# A minibinder against a nuclear transport factor 2 family protein

The starting design was a 63-residue minibinder that set two strands and a loop against its target, a nuclear transport factor 2 family protein from Myxococcia. All structures and binding effects described here were computed, not measured.

Target: MPASRGGYSMMSCTGGGHPEEPMDLVKRFGEYAAAFERVYQSDDWSQLEAFFTEDAVYEVHGGPPFGARAEGREALIARLRSSVDAFDRRFPSRRLQLLEGPALLDDCVWLRWRVSYSGPGIPELVLDGEESASFDGDRICRLEDRFPPEAGHITEMWFRSYAKLIPPAPA

Starting design: MTEEEIAREIERQLRRRFGDDIEIPEIYFPDRAPDDSGIYKFYVPIVMPSGRFRVKAVRVRER

On the binder's second strand, G51 and F53 made backbone hydrogen bonds with the backbone of target E124. The F53 ring lay among target P123 and the helical residues I154, M157, W158 and Y162, with binder V55 alongside. The first strand contributed Y43, P45 and V47, while loop residues P25, E26 and Y28 met the helical surface around target R160 and S161. Throughout, residues numbered above 100 belong to the target and the rest to the binder.

Each round made one or more swaps in the reference, the best design up to that point.

## 1. E26Q+R52V+F53Y

E26 formed a salt bridge with target R160, and R52 formed one with E124 while lying against V126 and near R114. F53 occupied the hydrophobic pocket. Together, the swaps were predicted to impair binding severely. The variant could not be placed reliably; the lost charges or the added hydroxyl may have been responsible.

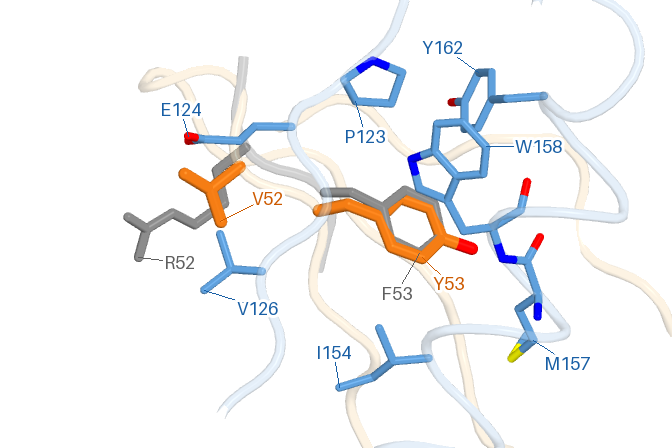
F53Y and R52V are shown near target P123, E124, V126 and W158, with old side chains gray, new ones orange and target residues blue. The close-ups each come from a single predicted structure, whose polar contacts are dashed; only those that persist from model to model count as bonds in the text.

## 2. F53Y

This swap alone added a hydroxyl to the ring that touched target P123, I154, M157, W158 and Y162. The variant was expected to be a much weaker binder. No dependable pose emerged, so the cause was uncertain, though the starting design may have been unable to accommodate a polar tip in this pocket.

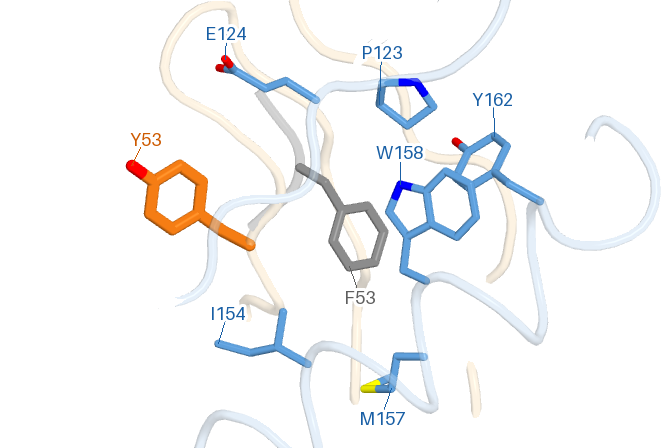
F53Y is overlaid on the reference pose among target P123, I154, M157, W158 and Y162.

## 3. V47K

V47, on the first strand, rested against target P123. Lysine in its place was predicted to impair binding greatly, and the binder had no well-defined position. A long, charged side chain was probably a poor substitute for compact valine against a nonpolar proline ring.

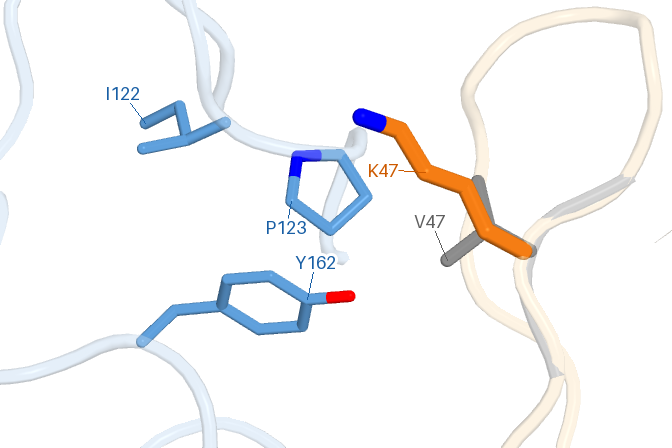
V47K is overlaid on the reference pose near target I122, P123 and Y162.

## 4. Y28V+V44W+G51W

Y28 lay against target M157 and R160 and hydrogen-bonded to S161, G51 paired with the E124 backbone, and V44 had no lasting target contact. A much weaker binder was expected from this combination. Without a reliable pose, the cause could not be traced: removing the loop's aromatic ring or adding either bulky tryptophan to the strands might have done the damage.

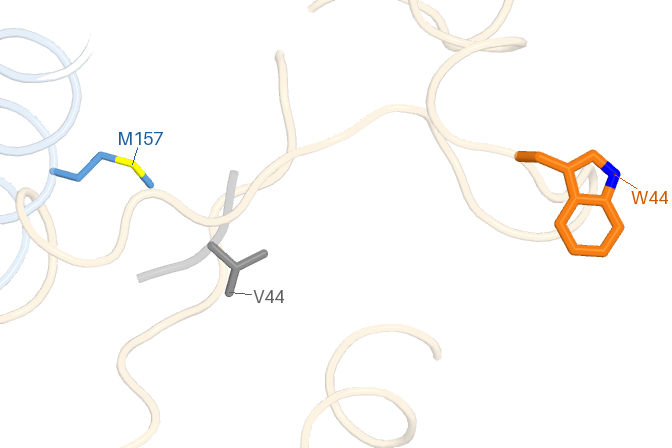
V44W is overlaid on the reference pose with target M157.

## 5. Y28F+M48L+R54D

Y28 touched target M157, R160 and S161, whereas strand residues M48 and R54 made no consistent contact. These swaps were predicted to improve binding, and all three were carried forward in the new reference.

F28 kept the packing on M157 and R160 without the S161 hydrogen bond, suggesting that the ring mattered more than the hydroxyl. L48 had no steady partner, and D54 only grazed target I154. These contacts did not explain the gain, and no single swap could be credited.

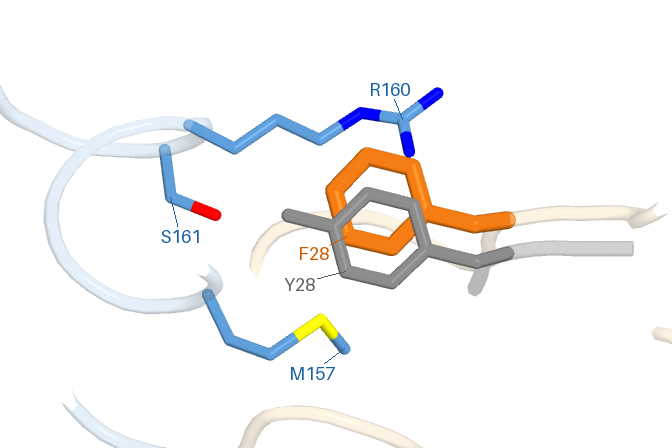
Y28F is shown beside target M157, R160 and S161.

## 6. V47L

Leucine added one carbon to the side chain that met target P123. Predicted binding was sharply impaired. L47 still touched P123, but binder V55 gained a contact with target H153, and binder P25 lost its contact with Y162. The longer side chain may have nudged the binder out of position. Taken with V47K, this suggested that size and shape mattered here, beyond hydrophobicity.

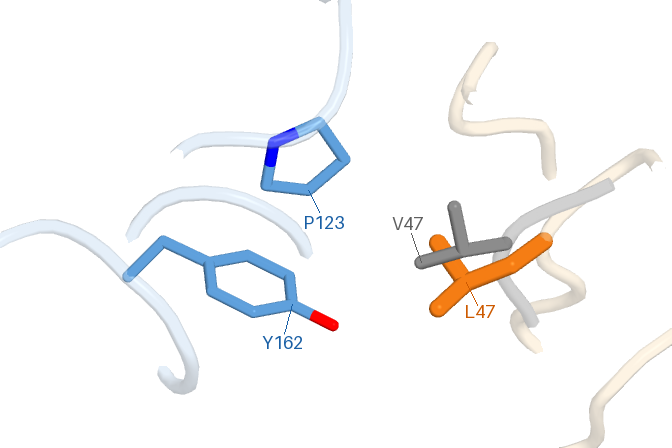
V47L is shown beside target P123 and Y162.

## 7. F28H+P45V+V55F

All three original residues packed against target M157, with F28 also reaching R160 and V55 reaching I154. The result was expected to be a far weaker binder, and its placement was unresolved. A more polar ring, the loss of a proline and extra bulk could each have disturbed the nonpolar cluster around the methionine.

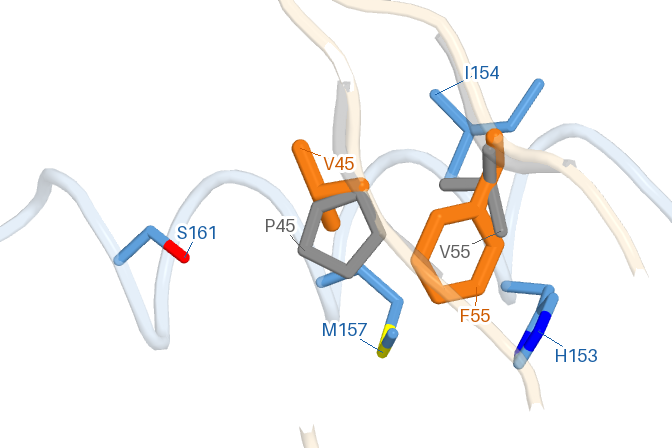
V55F and P45V are overlaid on the reference pose near target H153, I154, M157 and S161.

## 8. P25Q+E26R+F53A

In the reference, P25 leaned on target Y162, E26 now only brushed R160 and S161, and F53 filled the pocket. The prediction was for heavily impaired binding, with no trustworthy pose. Alanine would leave the pocket largely empty, and arginine would bring a like charge toward R160, although the round did not separate these effects.

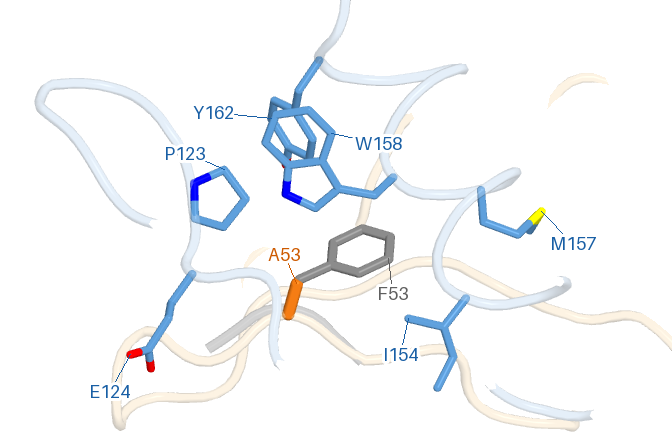
F53A is overlaid on the reference pose among target P123, I154, M157, W158 and Y162.

## 9. Y43F

Y43, on the first strand, lay against target H153. Removing its hydroxyl left predicted binding essentially unchanged, and the reference kept tyrosine. F43 made the same contact, so the aromatic ring appeared to be sufficient.

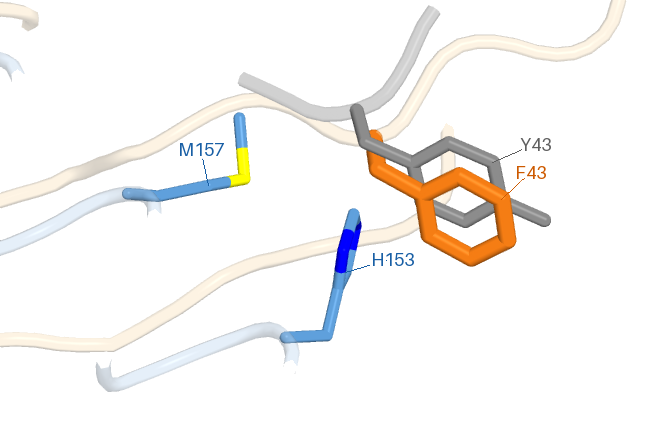
Y43F is shown beside target H153 and M157.

## 10. P25W+E26Y+R52N

P25 touched target Y162, E26 skimmed R160 and S161, and R52 lay on V126 near the like-charged R114. This variant was expected to be a much weaker binder and could not be positioned with confidence. Any relief of repulsion from R114 may have been outweighed by lost V126 packing or by crowding two large aromatics into the loop.

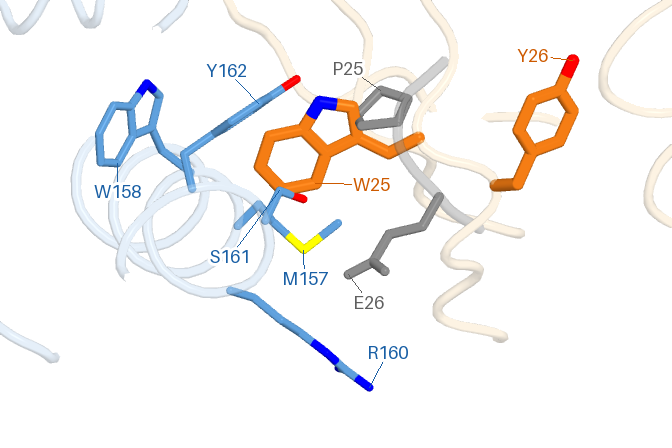
P25W and E26Y are overlaid on the reference pose near target R160, S161 and Y162.

## 11. P30D

P30 sat in a binder loop without a persistent target contact. Aspartate there was predicted to improve binding, and the variant became the reference. D30 formed a salt bridge with target R160, the arginine against which binder F28 already packed. The gain probably came from adding this complementary charge while preserving the hydrophobic contacts.

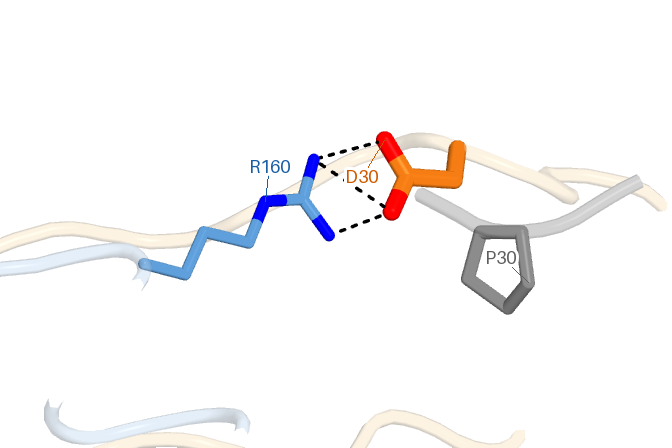
P30D is shown with target R160.

## 12. P45V

P45, on the first strand, was in contact with target M157. On its own, valine was predicted to impair binding severely. No reliable contacts could be assigned. Since both residues are nonpolar, proline's shape or its restraint on the backbone was the likelier requirement.

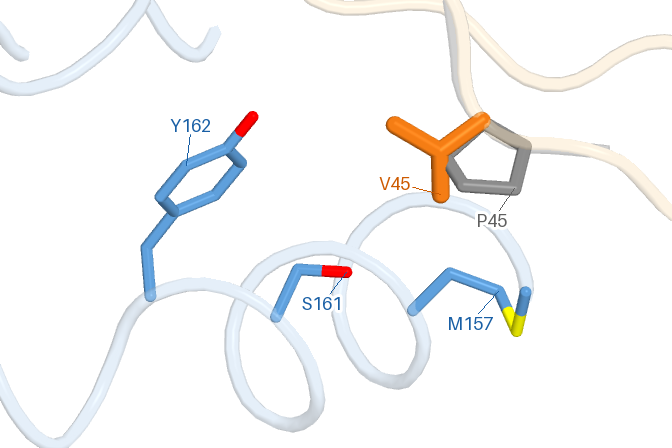
P45V is shown near target M157, S161 and Y162.

## 13. F53Y

The pocket phenylalanine, still between target P123 and the helical surface, was swapped for tyrosine in a reference that now carried Y28F+P30D+M48L+R54D. Binding was predicted to stay about the same, and F53 was retained.

Y53 kept the pocket contacts and the E124 pairing and added hydrogen bonds to the backbone of target M157 and W158, while binder P25 lost its contact with Y162. The new bonds may only have repaid the cost of burying a hydroxyl. The contrast with round 2 suggested that tolerance of tyrosine depended on the rest of the binder, perhaps on firmer anchoring elsewhere.

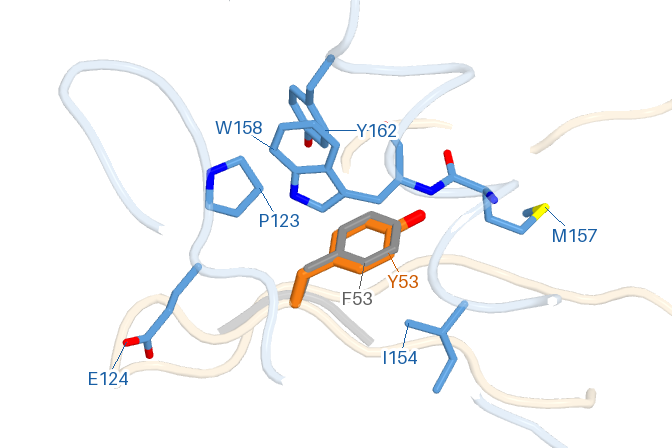
F53Y is shown among target P123, I154, M157, W158 and Y162.

## 14. G51N

G51 paired its backbone with that of target E124. With asparagine, the design was expected to be neither a stronger nor a weaker binder, so glycine stayed. N51 preserved the pairing, packed against P123 and hydrogen-bonded to the I122 backbone. The cost of stripping water from the amide may have offset these additions.

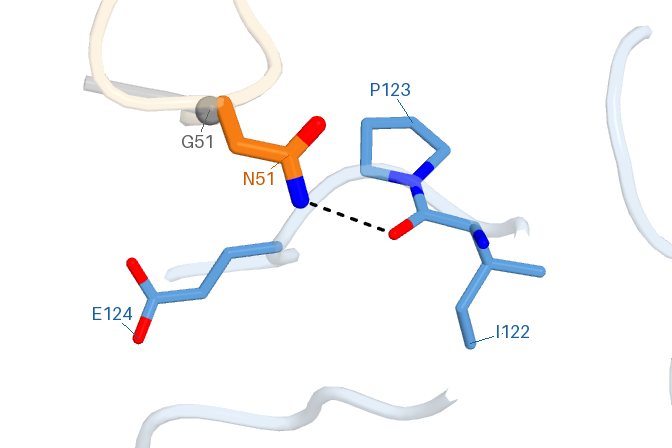
G51N is shown beside target I122, P123 and E124.

## 15. Y43Q+V47I+F53Y

Y43 met target H153, V47 met P123, and F53 sat in the pocket. Changing all three was predicted to impair binding greatly, and no convincing pose was found. Because F53Y alone had been tolerated in this reference, suspicion fell on the lost ring at 43, the extra bulk at 47, or an interaction among the swaps.

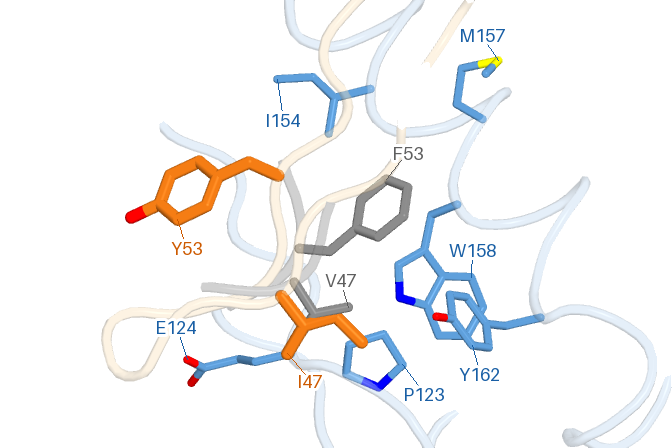
F53Y and V47I are overlaid on the reference pose near target P123, M157, W158 and Y162.

## 16. F53L

Leucine replaced the ring that spanned target P123, I154, M157, W158 and Y162. A weaker binder was expected. L53 held on to P123, W158, Y162 and the E124 backbone pairing but no longer reached I154 or M157. It apparently suited the pocket's chemistry but was too small to fill it.

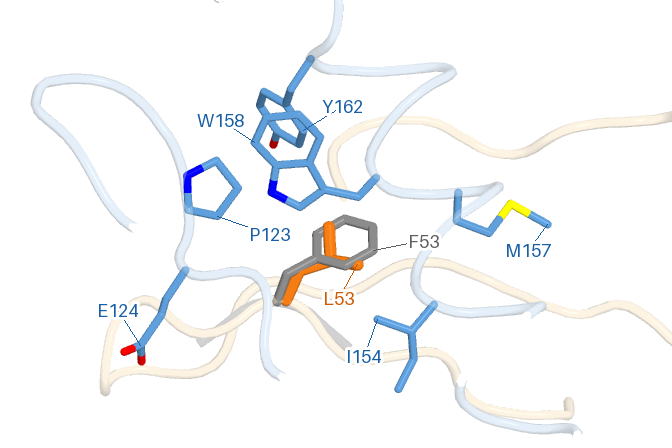
F53L is shown among target P123, I154, M157, W158 and Y162.

## 17. F53Q

Glutamine put a flexible, polar side chain in place of the same pocket-filling ring. The swap was predicted to impair binding by a large margin, leaving the pose undetermined. An amide probably supplied neither the broad surface of an aromatic ring nor the partial nonpolar packing of leucine.

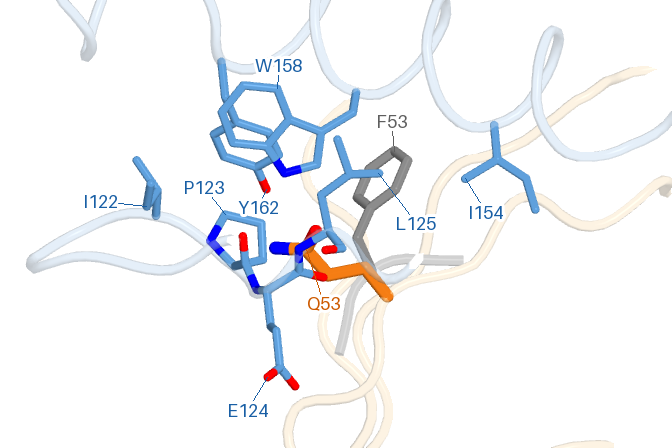
F53Q is overlaid on the reference pose near target P123, L125, I154, W158 and Y162.

## The final design and what the target wants

The best design was the reference from round 11, carrying Y28F+P30D+M48L+R54D. It was expected to be a much stronger binder than the starting design, and its interface was modelled with confidence.

Final design: MTEEEIAREIERQLRRRFGDDIEIPEIFFDDRAPDDSGIYKFYVPIVLPSGRFDVKAVRVRER

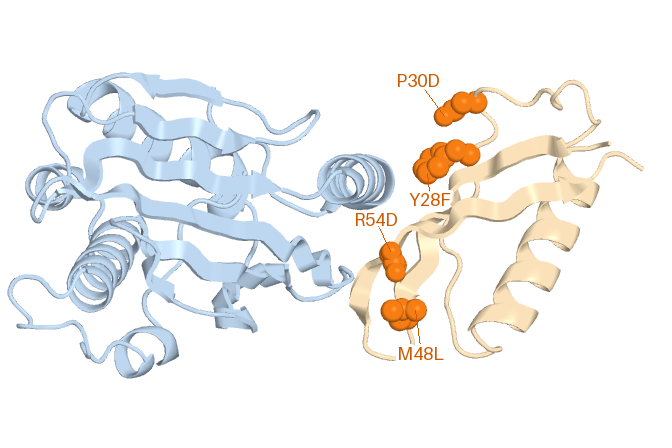
The final complex is shown with the target pale blue, the binder pale orange and the side chains that differ from the start as orange spheres.

The predictions favored a binder strand paired with target E124 through the backbone at positions 51 and 53, with an aromatic ring at 53 filling the pocket of P123, I154, M157, W158 and Y162. Phenylalanine was the safest choice. Tyrosine matched it only in the improved design, leucine fell short, and glutamine fared far worse.

Around that anchor, they favored valine at 47 against target P123 and proline at 45 against M157. V55 packed nearby but was never varied alone. In the loop, the preferred design paired a ring at 28, lying on M157 and R160, with aspartate at 30 to complement the charge of R160. L48 and D54 were never separated from F28, so their value remained unknown.

Position 43 accepted tyrosine or phenylalanine against target H153, and position 51 accepted glycine or asparagine. The changes to avoid, by these predictions, were lengthening residue 47, trading P45 for valine and removing the aromatic ring at 53.